# Substitutions in a nanobody against acetyl-CoA decarbonylase/synthase subunit epsilon

The target is subunit epsilon of the acetyl-CoA decarbonylase/synthase complex from Methanocaldococcus jannaschii.

Target sequence: MDERFIAYIPTAGSNVAHAEITSPTLVKMMIRRAKKPILILGENLEENEKELISKLIEKFNLKTIKTPEEMNLMAIMKYLASSDYDLALFTGITYYYLAQAATHLKQFSNVVTISIDKYYQPNTLYSFPNLSKEEYLDYLRKLLEG

Starting nanobody, numbered sequentially along the chain: DVQLVESGGGLVQAGGSLRLSCAASGFTSDDSLMYWGRQAPGKGREWVSGILVDEDYTAYAKSVKGRFTISRDNAKNTLYLQMNNLKPEDTALYYCARMDFSEGIRTYWGQGTQVTVSS

A model of the two together, with the target as the first chain:
């Protein structure tokens, strides 16, 4: 019910590691456990989504970098790879950009990566499933509970 | 060598209960998040329930909240999942997982234990 898994089905026998589908509950636990979490925020968000993301930033006192406005995505990956951040969240970034950037970060760092966008991202360690617009708003509201 | 070994799966009728265990060995740090995931036939892996090592926080997926209970025995280095009021949609391969934050990004998965719930 709260999971939609349409665009991605793991291939039996494949050695390719794809992002584990996660939920708002596990994401909250990871944020609370993280010693230095960060949010990488793109421009592909509607106003009501931006409002909920702003509340999320405030709730968890998240360091945030806006891309490409403040820093292009690959420059952010280089920065994170040499930093002491341990958890990176991504949202509002086009699929193509994030796929390349997440692959780079996994290759060169220990940062745990989570896509908290409405489209499944196989190249992070964790990702929300494919979500409708309304389901995504519900997921964001669940991140704000408790 | 690190190892996660699940046990306690089996065939059970709907409404029944099972207790899953995950024996962990070879880990050197308490800086971790432990959780249960599951993979239903033909579907991707999904998170079920997690616990921080110090047990300050436990959390559950919506579909299992109120029916499943996660716990940990620190002395035995064992993670448990008590599953009550099982439903056919709970049928899946259940695996134990651990995310270590101490050195390098490492997620470890066990091989899993099969749970089959018949109607």
């Amino acid at each position: 019910m709260d999971e939609r898994f349409i665009a991605y089905i793991p291939t039996a026998g494949s050695n390719v590691a794809h992002a584990e589908i996660t939920s708002p509950t596990l994401v909250k636990m990871m944020i609370r456990r993280a010693k230095k979490p960060i949010l990488i925020l793109g421009e592909n968000l509607e106003e009501n989504e931006k409002e909920l993301i702003s509340k999320l930033i405030e709730k968890f006192n998240l360091k945030t970098i806006k891309t490409p406005e403040e820093m292009n995505l690959m420059a952010i990956m280089k920065y994170l790879a040499s930093s002491d951040y341990d958890l990176a969240l991504f949202t509002g970034i086009t699929y193509y950009y994030l796929a390349q950037a997440a692959t780079h970060l996994k290759q060169f760092s220990n940062v745990v990566t989570i896509s908290i966008d409405k489209y499944y991202q196989p190249n992070t360690l964790y990702s929300f499933p494919n979500l409708s617009k309304e389901e995504y708003l519900d997921y964001l509201r669940k991140l704000l509970e408790g | 060598d690190v190892q996660l070994v699940e046990s306690g799966g089996g065939l059970v009728q709907a409404g029944g209960s099972l207790r899953l265990s995950c024996a962990a060995s070879g880990f050197t740090s308490d800086d971790s998040l432990m959780y249960w995931g599951r993979q239903a036939p033909g579907k991707g892996r999904e998170w079920v329930s997690g616990i921080l090592v110090d047990e300050d926080y436990t959390a559950y997926a919506k579909s299992v909240k109120g029916r499943f209970t996660i716990s940990r025995d620190n002395a035995k280095n064992t993670l448990y999942l008590q599953m009550n009021n099982l439903k056919p949609e709970d049928t899946a391969l259940y695996y134990c997982a651990r995310m270590d934050f101490s050195e390098g990004i490492r997620t470890y998965w066990g091989q899993g234990t099969q749970v089959t719930v018949s109607s």

All structures and binding outcomes here are computational predictions, and none has been measured.

## 1. L33S

Problem: Leu33, in the binder's CDR1 loop, rests against target Met29. What happens when L33S puts a small polar side chain there?

Solution: The variant ranks worse than the starting design, which is kept. No reliable binding pose emerges, perhaps because serine cannot cover the nonpolar methionine as leucine does.

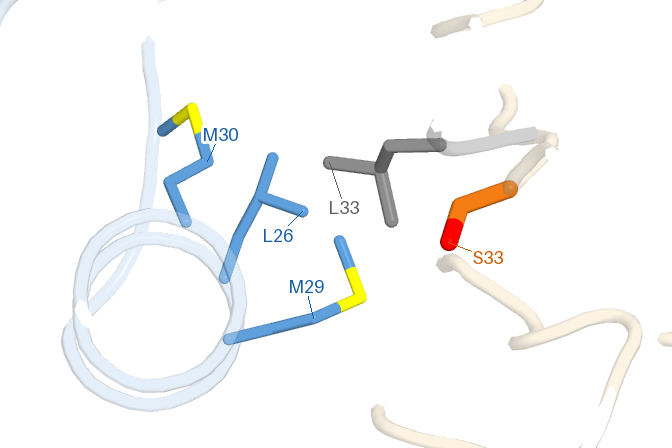
L33S near target Leu26, Met29 and Met30, with the old side chain gray, the new one orange and target residues blue. The close-ups each come from a single predicted structure, whose polar contacts are dashed; the text counts only contacts that most of the models share.

## 2. D31E and L33W

Problem: In CDR1, Asp31 forms a salt bridge with target Arg33, while Leu33 meets target Met29. How does enlarging both, with D31E and L33W, affect the ranking?

Solution: It falls, so the starting design stays. The complex cannot be modelled with confidence. Tryptophan may be too bulky here, but its effect cannot be separated from that of the longer acid.

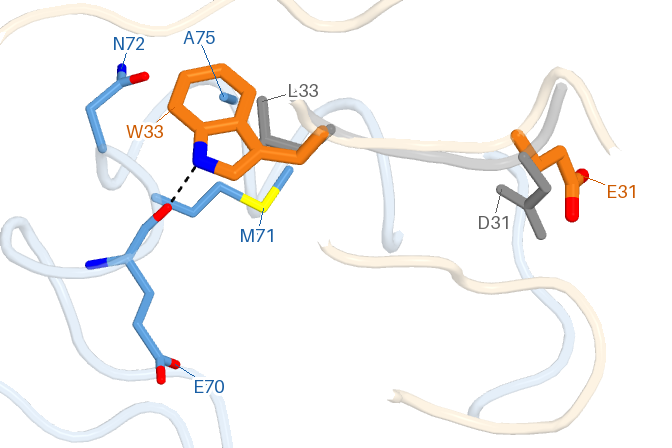
L33W and D31E, with the old binder laid onto the new pose, and target Glu70, Met71, Asn72 and Ala75.

## 3. A59T and F101P

Problem: Ala59 in CDR2 touches target Thr25, and Phe101 in CDR3 lies against target Arg33. What do A59T and F101P do together?

Solution: They are predicted to be harmful and are dropped. The pose is uncertain. Threonine might crowd the target helix, or proline might distort the loop while removing an aromatic contact.

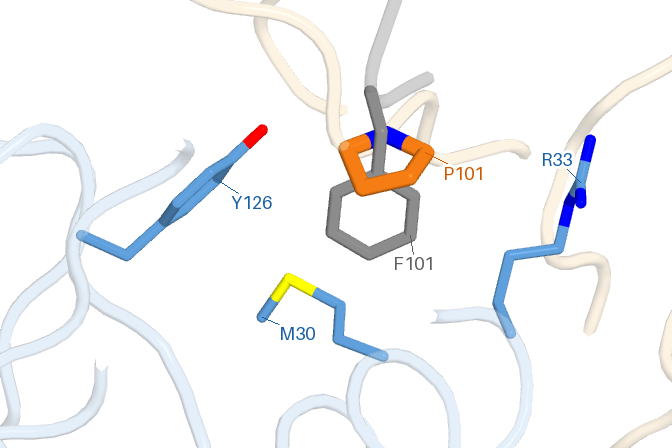
F101P, with the old binder overlaid on the new pose, and target Met30, Arg33 and Tyr126.

## 4. L52D

Problem: Leu52 in CDR2 also leans on target Arg33. What follows when L52D trades its hydrocarbon side chain for an acid?

Solution: Predicted affinity is far higher, making this the best design so far. Asp52 stays against the arginine and adds a salt bridge, so charge pairing is the likely reason. The pose shifts, and binder Met99 loses contact with target Tyr126.

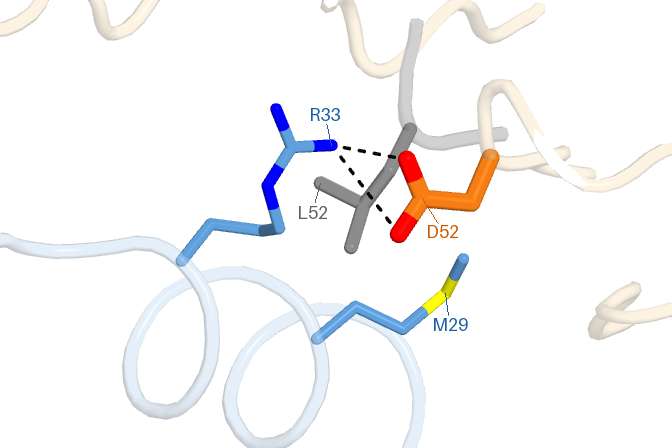
L52D beside target Met29 and Arg33.

## 5. D31N and T107I

Problem: Binder Asp31 pairs with target Arg33, and Thr107 in CDR3 only grazes target Tyr126. How does a variant with D31N and T107I compare?

Solution: It ranks far better, and both substitutions carry forward. Asn31 holds the arginine by a hydrogen bond, while Ile107 settles against target Val112 and Tyr126. In the shifted pose, binder Tyr35, Tyr95 and Met99 gain contacts with target Leu26, Glu20 and Tyr126, respectively. Added nonpolar packing plausibly helps, though this variant isolates neither substitution.

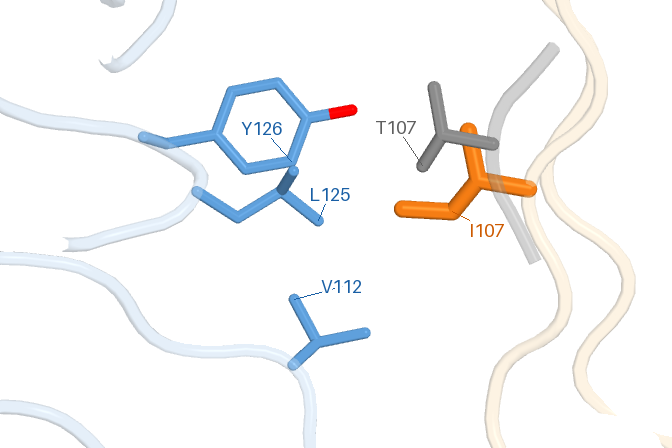
T107I with target Val112, Leu125 and Tyr126.

## 6. D30Y and Y35L

Problem: In CDR1, Asp30 has no lasting target contact, whereas Tyr35 hydrogen-bonds to target Glu20 and Tyr126 and touches Leu26. What is the effect of D30Y with Y35L?

Solution: Predicted affinity is lower, and neither is kept. Tyr30 merely brushes target Arg33, Leu35 makes only faint contacts, and binder Ile107 and Tyr95 lose their packing. New contacts near the target's N-terminus do not compensate. A likely cost is the Tyr35 hydroxyl, whose hydrogen bonds leucine cannot replace.

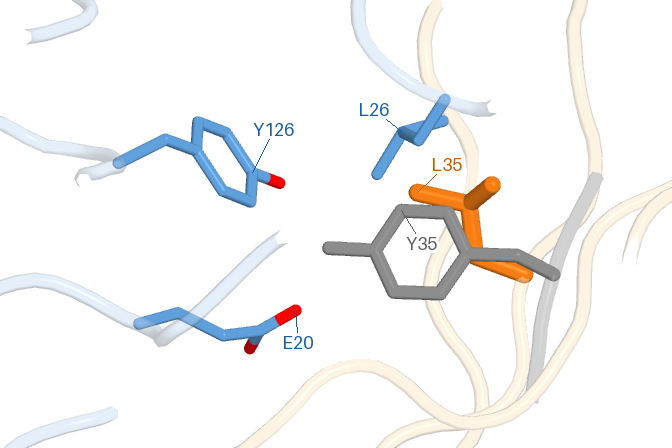
Y35L with target Glu20, Leu26 and Tyr126.

## 7. S102N and I107D

Problem: In CDR3, Ser102 makes a backbone hydrogen bond with target Lys35, and Ile107 covers target Val112 and Tyr126. Where do S102N and I107D leave the design?

Solution: It ranks far worse than the best design so far and has no dependable pose. Placing a charge against a largely nonpolar patch is probably costly, although S102N may contribute.

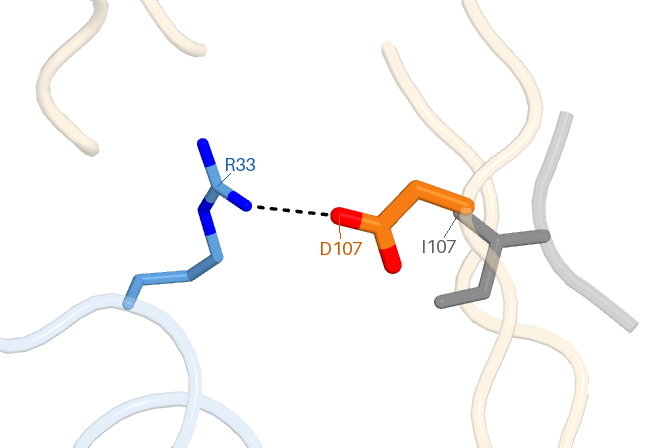
I107D, with the old binder superimposed on the new pose, and target Arg33.

## 8. N31D and I107G

Problem: Binder Asn31 hydrogen-bonds to target Arg33, and Ile107 sits on target Val112 and Tyr126. What if N31D adds a charge while I107G removes a side chain?

Solution: The pair is predicted to be very harmful and is discarded. Asp31 regains its salt bridge, but Gly107 makes no steady contact, and the shifted binder loses some packing against target Leu26 and Met30. The missing isoleucine may outweigh anything the salt bridge offers.

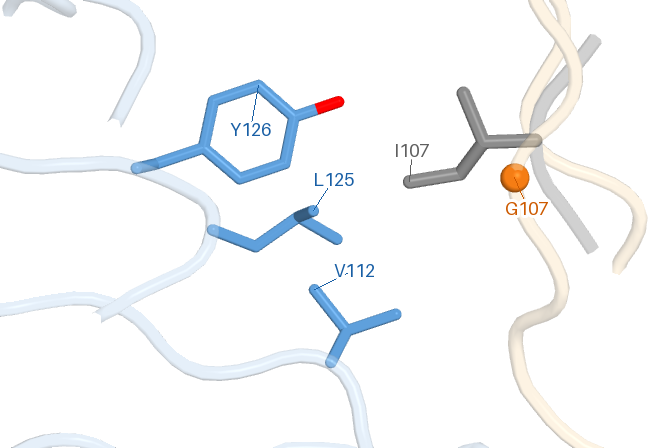
I107G with target Val112, Leu125 and Tyr126.

## 9. I107Q

Problem: I107Q alone puts a neutral, polar side chain where binder Ile107 meets target Val112 and Tyr126. How does it fare?

Solution: The variant ranks worse, so isoleucine stays. Gln107 touches both residues and even hydrogen-bonds to the tyrosine, but the pose moves and binder Met99 loses that same tyrosine. This single substitution suggests that the patch prefers a hydrophobic partner to an extra hydrogen bond, consistent with the threonine, aspartate and glycine variants.

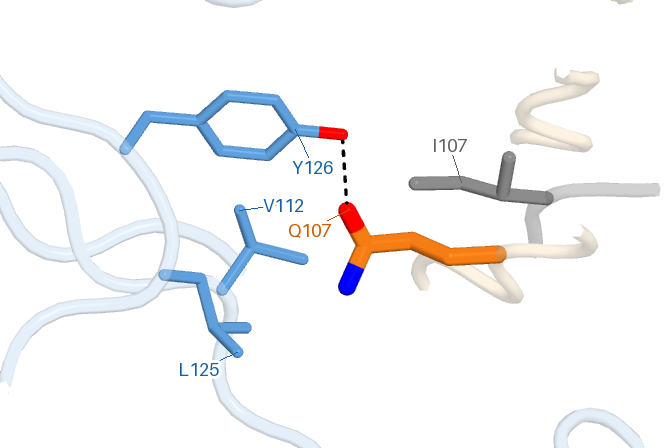
I107Q with target Val112, Leu125 and Tyr126.

## 10. M99L

Problem: Met99 in CDR3 reaches target Leu26, Met30 and Tyr126. Does the shorter, branched side chain of M99L make a difference?

Solution: Predicted affinity is about the same, and methionine is retained. Leu99 keeps only the Met30 contact, but the pose adjusts and adds others, including binder Ile107 against target Leu125. These gains may offset the losses.

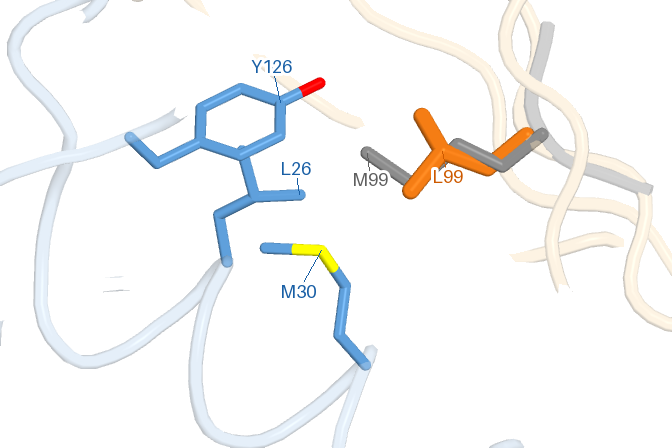
M99L among target Leu26, Met30 and Tyr126.

## 11. N31W and A59Q

Problem: Binder Asn31 hydrogen-bonds to target Arg33, and Ala59 abuts target Thr25. What comes of the larger side chains in N31W and A59Q?

Solution: The variant ranks far worse and is set aside. Trp31 loses the hydrogen bond and scarcely reaches the arginine, while Gln59 still touches the threonine. Either the lost bond or crowding against the target helix could be responsible.

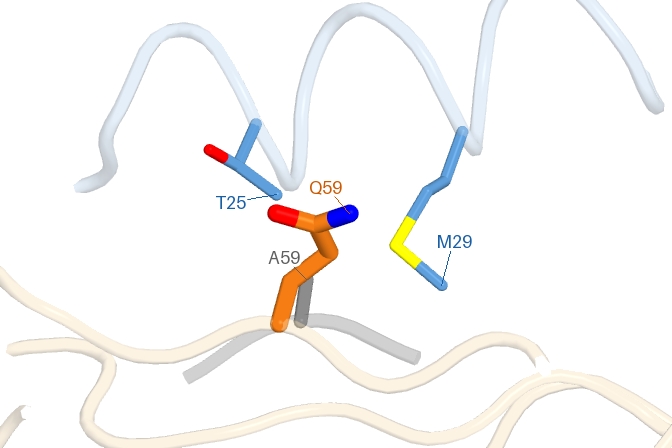
A59Q near target Thr25 and Met29.

## 12. D54E and Y57E

Problem: In CDR2, Asp54 forms a salt bridge with target Arg33, and Tyr57 lightly brushes target Met29. How do two glutamates, D54E and Y57E, change things?

Solution: Together they are predicted to be helpful, and both are adopted. Glu54 preserves the salt bridge, while Glu57 lies against target Met29 and forms another with Arg32. Engaging this second arginine is a plausible explanation, though the longer reach at position 54 could also matter.

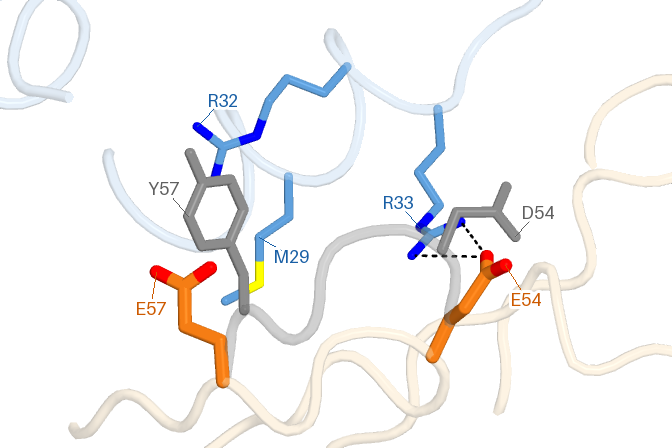
Y57E and D54E with target Met29, Arg32 and Arg33.

## 13. D56G

Problem: Asp56 in CDR2 has no consistent contact with the target. What does removing its side chain with D56G do?

Solution: The variant ranks better and becomes the best design so far. The contacts do not explain why: Gly56 has no steady partner either, and binder Glu57 loses target Met29 as the pose shifts. Glycine may ease the loop's turn or reduce repulsion among its acids.

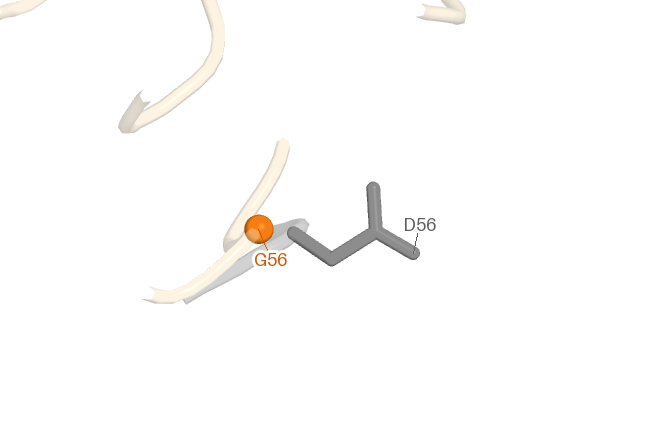
D56G, with no target residue close enough to be drawn.

## 14. I105T

Problem: Ile105 in CDR3 contacts target Asp86, Leu87 and Val112. How does this mixed surface respond to the hydroxyl introduced by I105T?

Solution: Predicted affinity is lower, so Ile105 remains. In a shifted pose, Thr105 hydrogen-bonds to target Asp86 but gives up Leu87, and binder Phe101 loses target Met30. As at position 107, a new hydrogen bond seems not to repay the loss of hydrophobic surface.

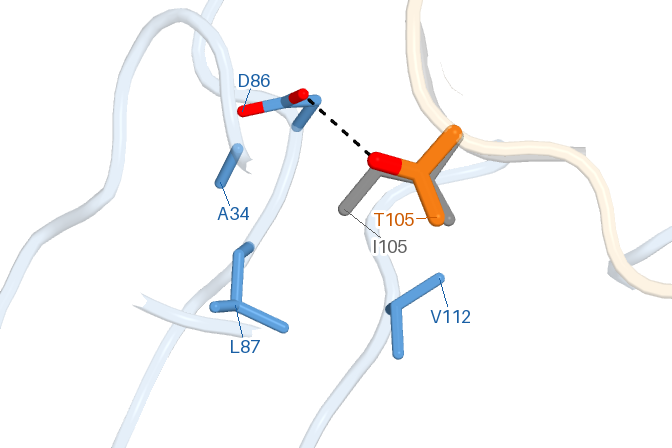
I105T with target Ala34, Asp86, Leu87 and Val112.

## 15. F101L

Problem: Binder Phe101 spans target Met30, Arg33 and Ala34. What happens when F101L swaps its ring for an aliphatic side chain?

Solution: The substitution is predicted to be very harmful and is not kept. Leu101 retains only the arginine contact, and framework Arg45 loses its bonds to target His18 and Glu20. The broad ring probably covers this part of the target in a way leucine cannot.

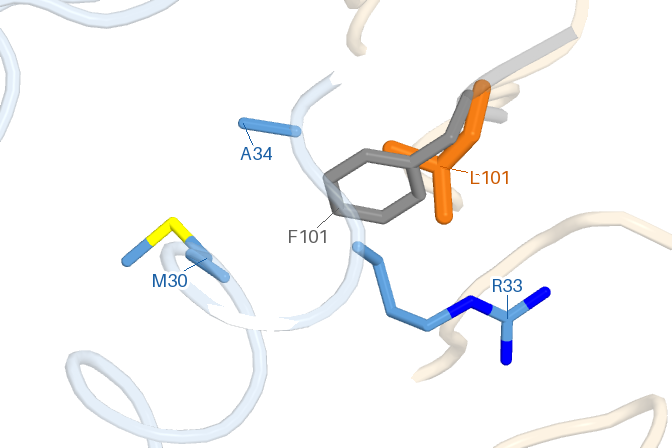
F101L with target Met30, Arg33 and Ala34.

## 16. N31Y and S102Q

Problem: Binder Asn31 hydrogen-bonds to target Arg33, and Ser102 now only skims target Lys35. How does N31Y with S102Q rank?

Solution: It is roughly level with the best design so far, which stands. Tyr31 lies along the arginine and hydrogen-bonds to its backbone, Gln102 finds no stable partner, and the framework gains contacts near the target's N-terminus. One way of holding the arginine may substitute for another.

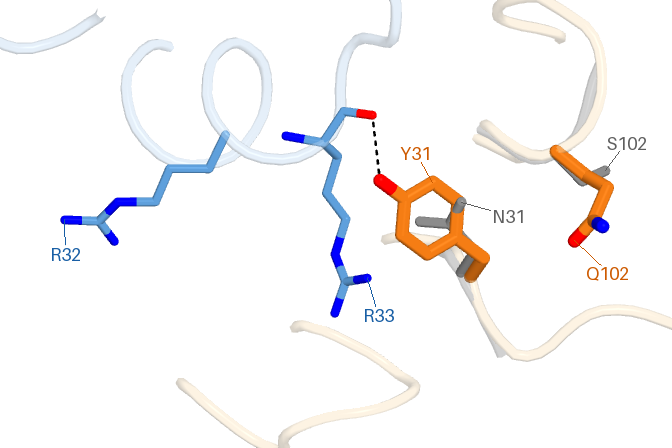
N31Y and S102Q with target Arg32 and Arg33.

## 17. E57D

Problem: Binder Glu57 forms a salt bridge with target Arg32. What results when E57D shortens it by one carbon?

Solution: The change is predicted to be harmless but no improvement, so glutamate stays. Asp57 loses the bridge and only grazes target Met29, while the framework picks up contacts with target Asn15. Those may compensate, or a nearby negative charge may be enough.

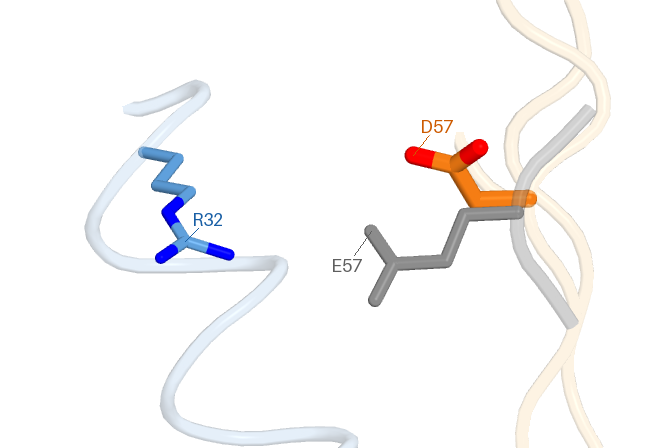
E57D with target Arg32.

## What this target wants from a binder

The best design overall is variant 13, which ranks far better than the start and carries D31N, L52D, D54E, D56G, Y57E and T107I.

Final sequence: DVQLVESGGGLVQAGGSLRLSCAASGFTSDNSLMYWGRQAPGKGREWVSGIDVEEGETAYAKSVKGRFTISRDNAKNTLYLQMNNLKPEDTALYYCARMDFSEGIRIYWGQGTQVTVSS

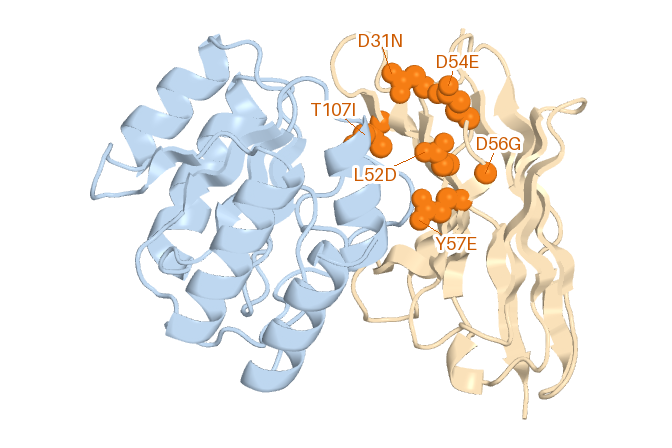
The whole final complex, with the target pale blue, the binder pale orange and side chains that differ from the start as orange spheres.

The predictions favor acidic CDR2 residues facing the target helix that bears Arg32 and Arg33. Binder Asp52 has the clearest support, while Glu54 and Glu57 help as a pair, and glycine is preferred to aspartate at 56. At binder position 31, the top-ranked variants have asparagine or tyrosine, both hydrogen-bonding to target Arg33.

In CDR3 they favor hydrophobic side chains: phenylalanine at 101 across target Met30, Arg33 and Ala34, isoleucines at 105 and 107 over target Leu87, Val112 and Tyr126, and methionine or leucine at 99. Binder Leu33 and Tyr35 appear worth keeping, as does the small Ala59, although the last two are changed only alongside other residues. Framework Arg45 and Trp47, never varied, pair with the backbone of target Ile21 in the model.

The predictions argue against shrinking Phe101 to leucine, and against polar side chains at binder positions 33, 105 and 107, even where they add a hydrogen bond.